A minibinder against a Methanosarcina peptidase C39-like domain-containing protein

The target is a peptidase C39-like domain-containing protein from Methanosarcina.

Target sequence: MKNCPKNNHQSCRFWFCSKLLSVPVYSQATTYYCVPARAAMITAYYKGSSPSQSSIYKTMQGVAPKGIDNSRALLYYKSSNGLNKPNSRSSFNIRYFADIRTQIDNNRPLQSNTATHARVCVGYQDNRYLTSYLRLNDPWPNGHSDWEAFGSESDRIYVKSFNSSFFRCEGYE

Starting binder sequence: MIKVKIEKKSKNELLVTATDENGKTTKATWKVSKKDGYIFLWLLEGIDSDEFAGKVAMIIIEKLR

Backbone model:
């Protein structure tokens, strides 16, 4: 019951803090478009709409029917004809929940990779000393959004695309 | 799949009925605060399992976003 906010002389047993960004959920246009579909969702978040996934694929210099790796995905994020975030970069080995929380707190969705698949991290629930969760938009097979326990995946790659700010999810005393 | 029904008791208090996969129903009282895209939830009473409370909270947040 630690760190419960005061509430009119009542105690609370437990508290949770979450933040969810309004990132639309898209389905992949074809089987090898998980990276373009992810980029489309991120673009729609920042710009209100997105180019087609095939247009994004071309900007990433895709060669059909091959998927897109992270170095090629950055071509779109940096491009003035794409997301126009020239300071975008991949961060390997972001393994701490607090780093992901900081990005979401700054209104920045993140890329989430498994060994074989690409998704967007659009939010979190901070469960304090219990397992915390990430909200992931998954474009395959039909676009959907679901909670995934933090720490259930290896080899996550997160793109930092904006200036930082320092808000955190906080409880009241 | 946990099914959640939310009834607003007051501006900042929710009565939440959760039905688990086995059909067991649990009622709990929560306090909620929404600010700048954040949702804060406090479990006031009605759920004994912290893990179950966390799962219910995630569904509440989906319905309130």

Every structure and outcome here comes from computational prediction, and none from a lab measurement.

With A57P in place, the binder is predicted to underperform the parent sequence, here the starting design. A57 sits in the binder's helix and rests against the target's F16, but the proline variant has no reliable bound pose. Proline lacks the amide hydrogen a helix needs, so it probably distorts this segment. The swap is dropped.

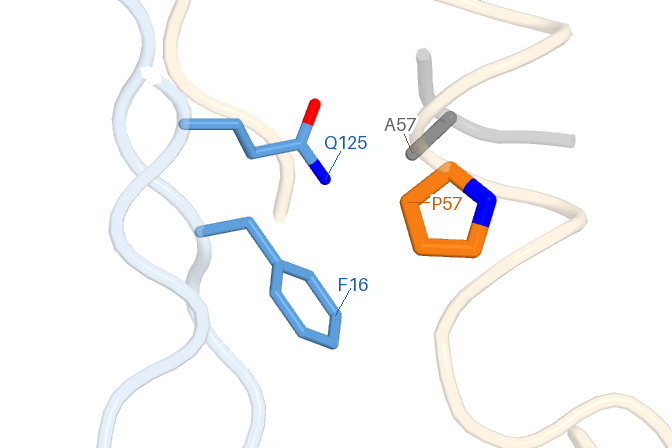
A57P near target F16 and Q125, with the old side chain in gray, the new one in orange and target residues in blue. Only one of the repeated predictions is pictured each time, with dashes for its possible hydrogen bonds; the text goes by what most predictions agree on, which may be fewer bonds.

The next variant is Y38K+L41V+M58R, and its predicted affinity worsens. In the parent, Y38 on the binder's fourth strand packs against target C17, K19 and D105 and hydrogen-bonds to D105. L41 pairs its backbone with target F16, while helical M58 lies against target Q125, Y133 and W147. The variant cannot be placed with confidence. Putting charges at two packing positions may be the cost, but no single swap can be blamed, and none is kept.

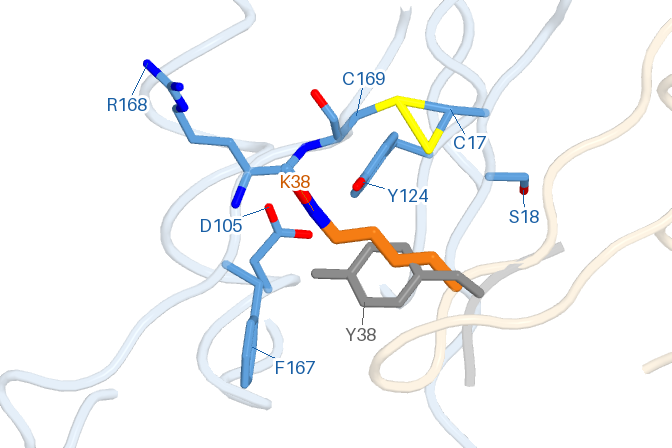
Y38K, with target residues including C17, S18 and D105.

After K31H, the binder is expected to bind as before. K31, on the third strand, only grazes target K6 and N7, whereas histidine packs against target P5. Trading one peripheral contact for another seems to make little difference, and lysine stays.

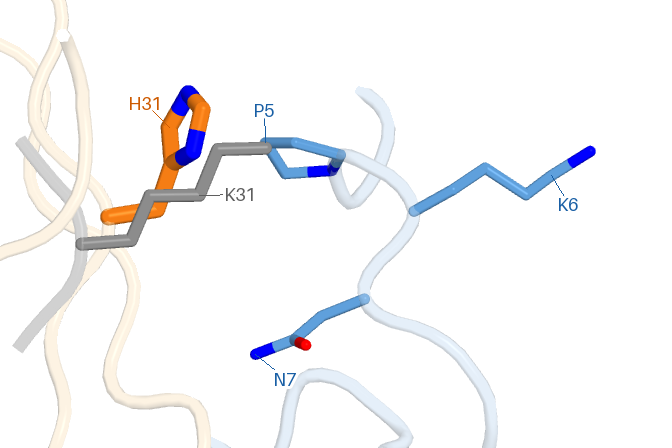
K31H beside target P5, K6 and N7.

Relative to the parent sequence, L44R leaves the modelled association essentially unchanged. L44, on the fourth strand, packs against target C12, while arginine merely brushes S11, C12 and R13. That leucine contact appears dispensable in this parent, but arginine brings no gain and is not adopted.

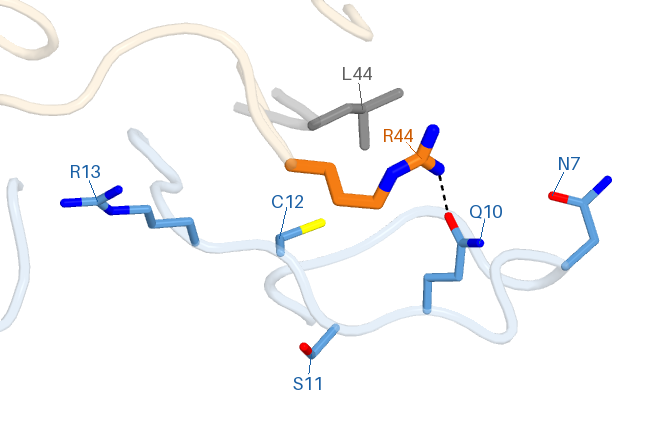
L44R with target S11, C12, R13 and nearby residues.

F40M+L41P+G54S is predicted to make the binder more potent at binding the target. On the fourth strand, position 40 gives up its packing on target C17 and only skims F16. P41 retains a backbone hydrogen bond to target F16, presumably through its carbonyl, and now packs against that residue too. In the helix, S54 keeps glycine's backbone bond to target Q125 and also gains contact with F16. Closer enclosure of this aromatic ring is a plausible explanation, though the swaps cannot be credited separately. All three enter the parent sequence.

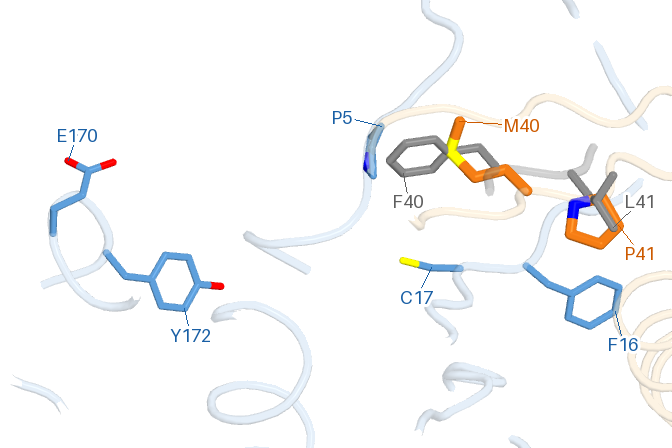
F40M+L41P, with target residues including F16 and C17.

With A57L in place, the binder is predicted to fall far short of the new parent. The alanine contact with target F16 gives way to a complex with no dependable pose. Leucine suits a helix and is hydrophobic, so the likely problem is size: there may be room for little more than a methyl group. A57 stays.

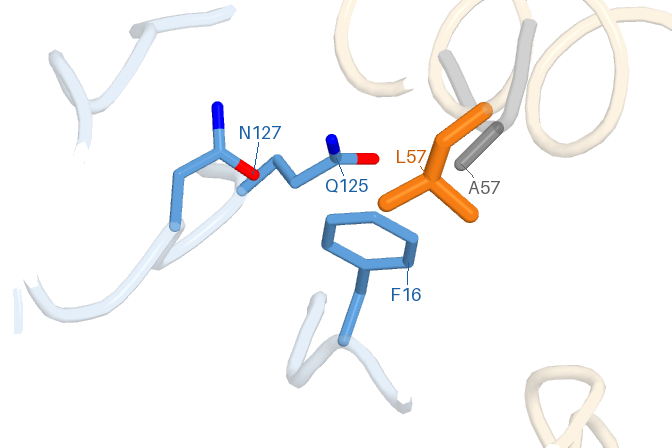
A57L near target F16, Q125 and N127.

For S54F, computed affinity drops sharply. S54 packs on target F16 and bonds through its backbone to Q125, whereas the phenylalanine variant finds no convincing placement. Glycine and serine both fit here, suggesting that the helix runs too close to the target to admit a ring. Serine is retained.

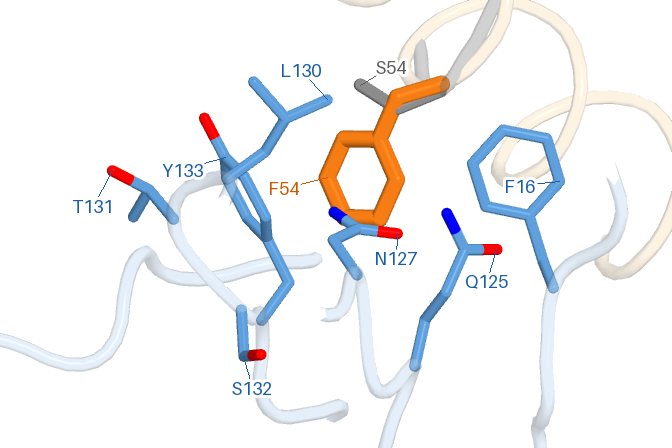
S54F among target residues including F16, Q125 and Y133.

After I39F, the binder is predicted to bind more tightly. Position 39, on the fourth strand, keeps its backbone pairing with target S18, and the phenylalanine adds packing against target L20. The larger ring seems to reach a hydrophobic surface that isoleucine misses, without disturbing the strand. This variant becomes the parent sequence.

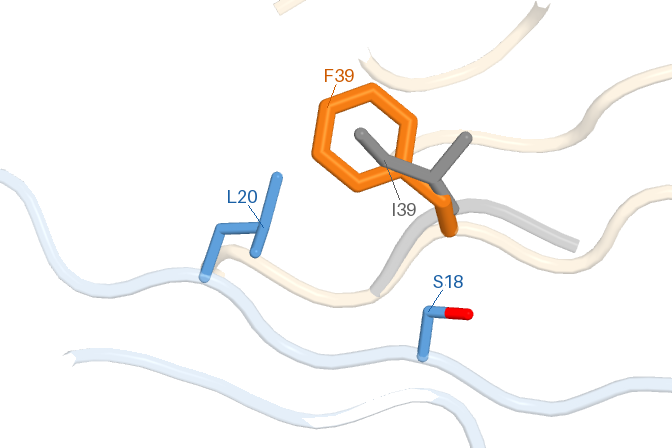
I39F beside target S18 and L20.

Relative to that parent, M40I+D50K+A57Q greatly weakens the predicted association. M40 by now packs on target C17, helical D50 hydrogen-bonds to target Y129, and A57 touches target F16. The variant's pose is uncertain. Glutamine may crowd position 57, as leucine seems to, and lysine brings positive charge toward target R13 and R128, but their effects cannot be separated. The set is discarded.

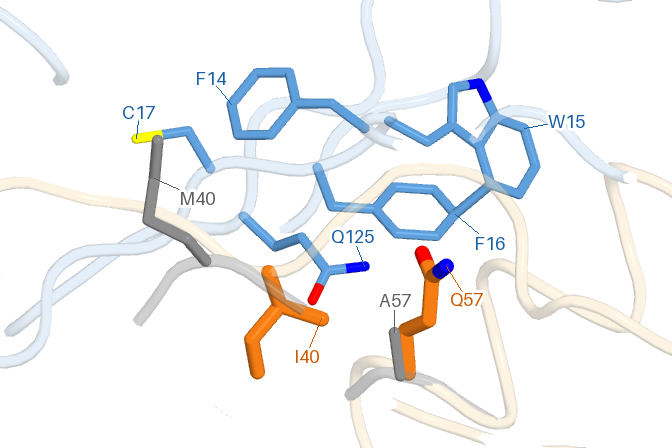
M40I+A57Q, with target F14 through C17 and Q125.

L44V+E45M+A53S is expected to leave the binder far less potent at binding the target. In the current parent, L44 only grazes target S11 and R13, its strand neighbor E45 has no consistent target contact, and helical A53 packs on target F16. No trustworthy pose emerges. Serine would put a hydroxyl against the aromatic ring, yet the two strand swaps could matter just as much. None carries forward.

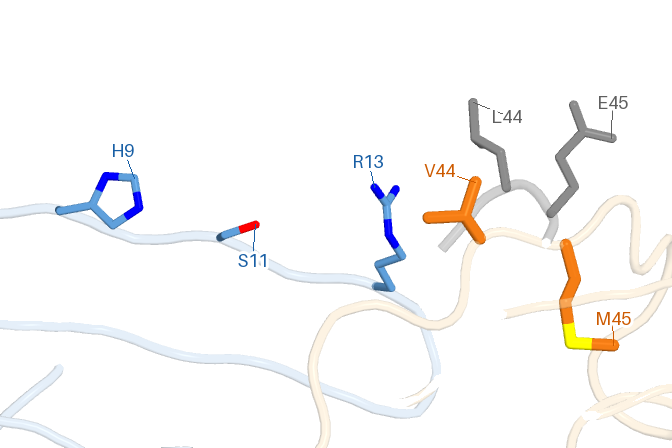
L44V+E45M near target H9, S11 and R13.

With E62R in place, the binder is predicted to underperform the parent sequence by a wide margin. E62, late in the helix, packs against target R135 and forms a salt bridge with it. The arginine variant has no settled binding mode, probably because the swap turns an attractive charge pair into a repulsive one. Glutamate stays.

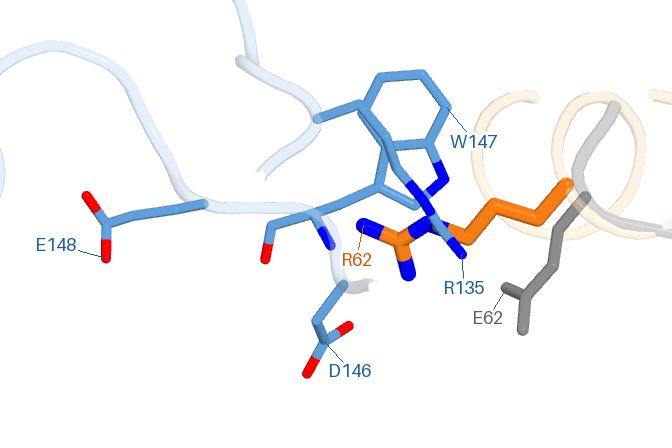
E62R with target R135, D146, W147 and E148.

Next is D50N+A53L+M58I, for which modelled affinity is much worse. All three sit in the helix: D50 bonds to target Y129, A53 meets target F16, and M58 packs on target Q125, Y133 and W147, with a backbone bond to W147. The prediction cannot place the variant reliably. Lost charge, added bulk at 53 and a shorter, branched side chain at 58 are all possible causes. The parent is unchanged.

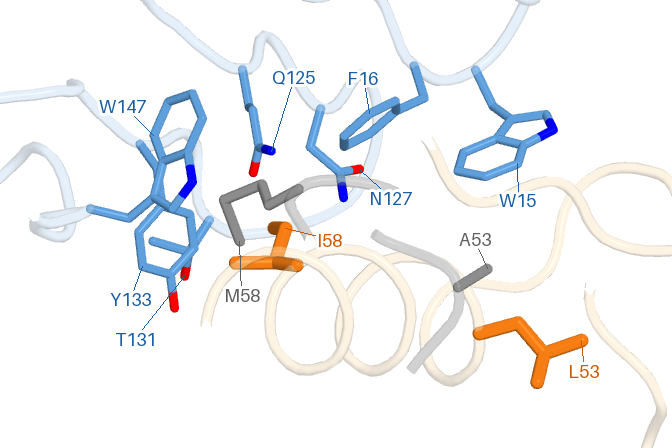
M58I+A53L, with target residues including F16, Q125, Y133 and W147.

After A53Y, the binder is expected to bind far more loosely. Alanine fits against target F16, but tyrosine yields no credible complex. Although aromatic rings often pack well together, this spot appears too cramped for a second one. Every variant that replaces A53 fares poorly, though only this one isolates the position. Alanine is kept.

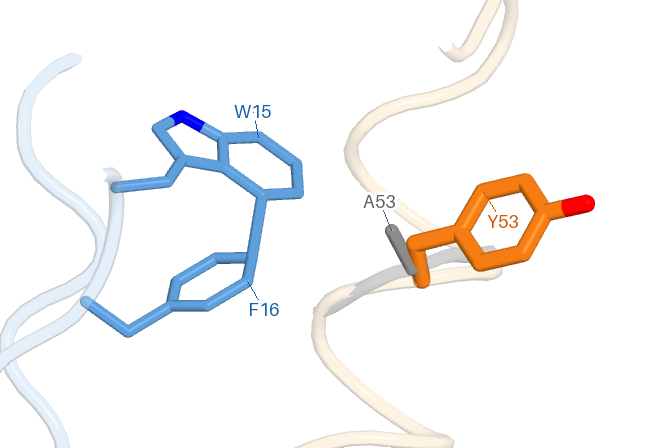
A53Y next to target W15 and F16.

Relative to the parent sequence, L44V alone strongly weakens the computed association. The leucine has only glancing contact with target S11 and R13, yet the valine variant lacks a well-defined pose. The contacts do not explain this, especially as arginine is tolerated here in an earlier parent. It does show that the loss with L44V+E45M+A53S need not come from A53S. L44 remains.

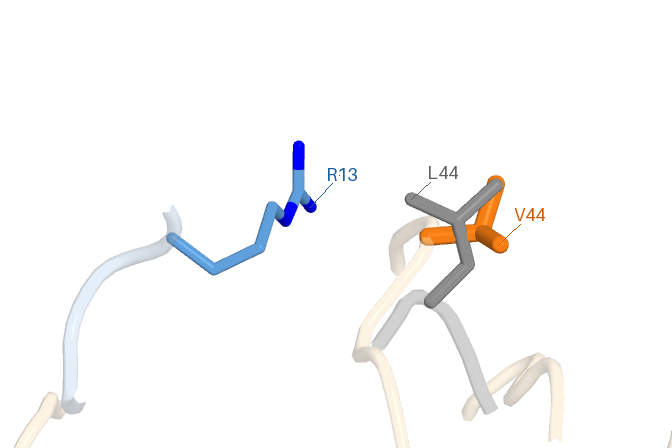
L44V near target R13.

D50E is predicted to render the binder much more potent at binding the target. Aspartate offers only a hydrogen bond to target Y129 in this parent. Glutamate keeps it, adds a salt bridge to target R128, and packs on target F14, F16 and L130. Elsewhere, binder K31 gains a hydrogen bond to target Q10, and binder L43 packs on target R13. The extra methylene probably lets the acid reach the arginine while the chain lies along the hydrophobic patch. The swap joins the parent sequence.

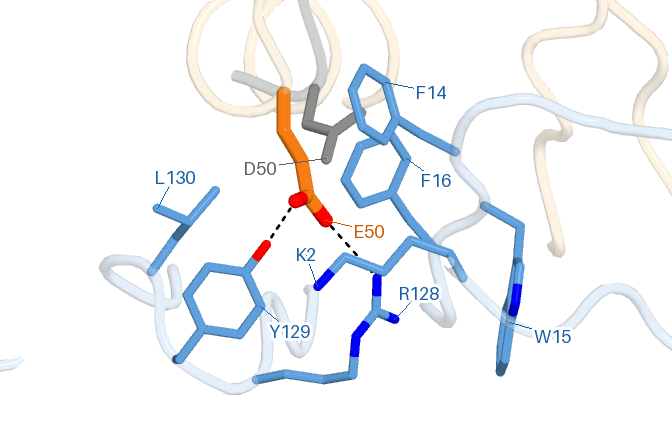
D50E with target residues including F14, F16, R128, Y129 and L130.

With Y38F in place, the binder is predicted to perform far below this parent. Y38 packs on target K19 and D105 and hydrogen-bonds to D105, while the phenylalanine variant cannot be positioned with any certainty. Only the hydroxyl is removed, which suggests that its bond to the aspartate helps anchor this end of the strand. Tyrosine stays.

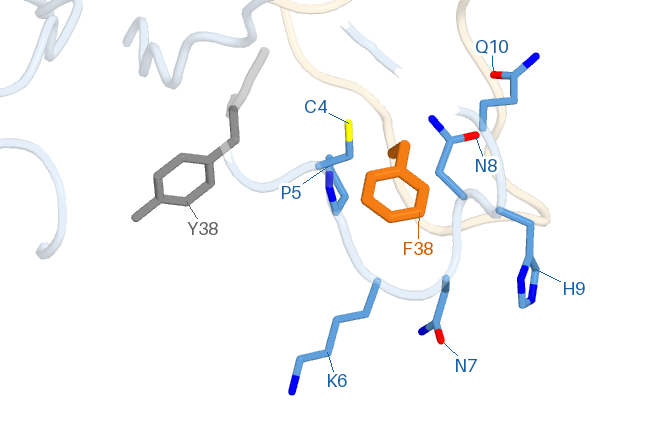
Y38F, shown with target C4 through Q10.

For G37R+I61Q+R65S, expected affinity falls steeply. All three original residues meet target L20: loop residue G37 through backbone pairing, and helical I61 and terminal R65 through packing. The variant has no reliable pose. Removing R65 should ease its like-charge approach to target R135, but any benefit may be outweighed by poorer hydrophobic cover of L20 or the loss of glycine's flexibility. The swaps are not kept.

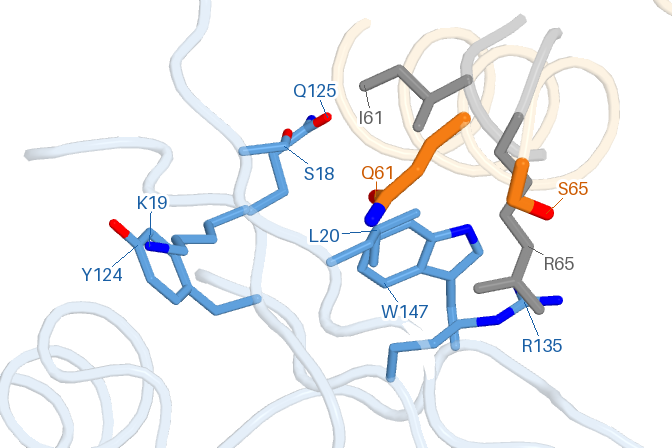
I61Q+R65S, with target residues including L20 and R135.

After E51R+S54K+A57R, the binder is predicted to bind much more loosely. In the parent's helix, E51 hardly reaches target L130, while S54 and A57 both pack on target F16 and S54 bonds through its backbone to Q125. No convincing complex is found. Long, charged side chains at 54 and 57 probably crowd the interface, consistent with the single swaps there, although E51R may contribute. The parent stands.

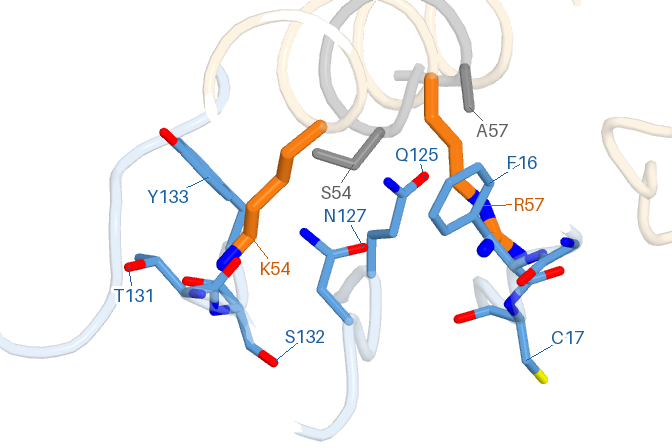
S54K+A57R among target residues including F16, Q125 and Y133.

The best design overall carries I39F+F40M+L41P+D50E+G54S. It has a confidently modelled interface and is predicted to bind far better than the starting design.

Final binder sequence: MIKVKIEKKSKNELLVTATDENGKTTKATWKVSKKDGYFMPWLLEGIDSEEFASKVAMIIIEKLR

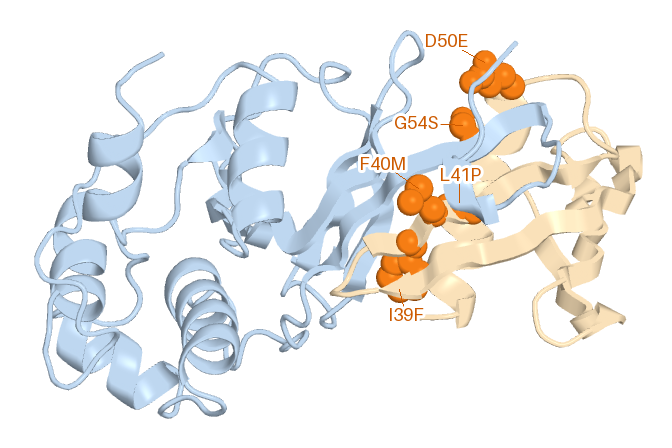
The final complex, with the target in pale blue, the binder in pale orange and side chains that differ from the start as orange spheres.

The predictions favor a binder that pairs its backbone with the target stretch from R13 to L20, using positions 37, 39, 41 and 43, and lays a helix alongside. Target F16 is the hub, surrounded by binder W30, P41, E50, A53, S54 and A57. Positions 53, 54 and 57 do best with small side chains, alanine at 53 and 57 and serine at 54, the last adopted only in combination. Larger hydrophobic residues belong further out: phenylalanine at 39 and isoleucine at 61 against target L20, M40 and W42 against target W15, and M58 against target Y133 and W147. Of these, only F39 is supported by a single swap.

The favored polar contacts are a tyrosine hydroxyl at 38 for target D105, glutamate at 50 for target R128 and Y129, and glutamate at 62 for target R135. Binder D48 also pairs with target R13 in the final model. The predictions argue against bulk on the helix face over F16, proline at 57, positive charge at 62 and loss of the hydroxyl at 38. They also disfavor valine at 44, a reminder that a residue with little target contact is not always free to change.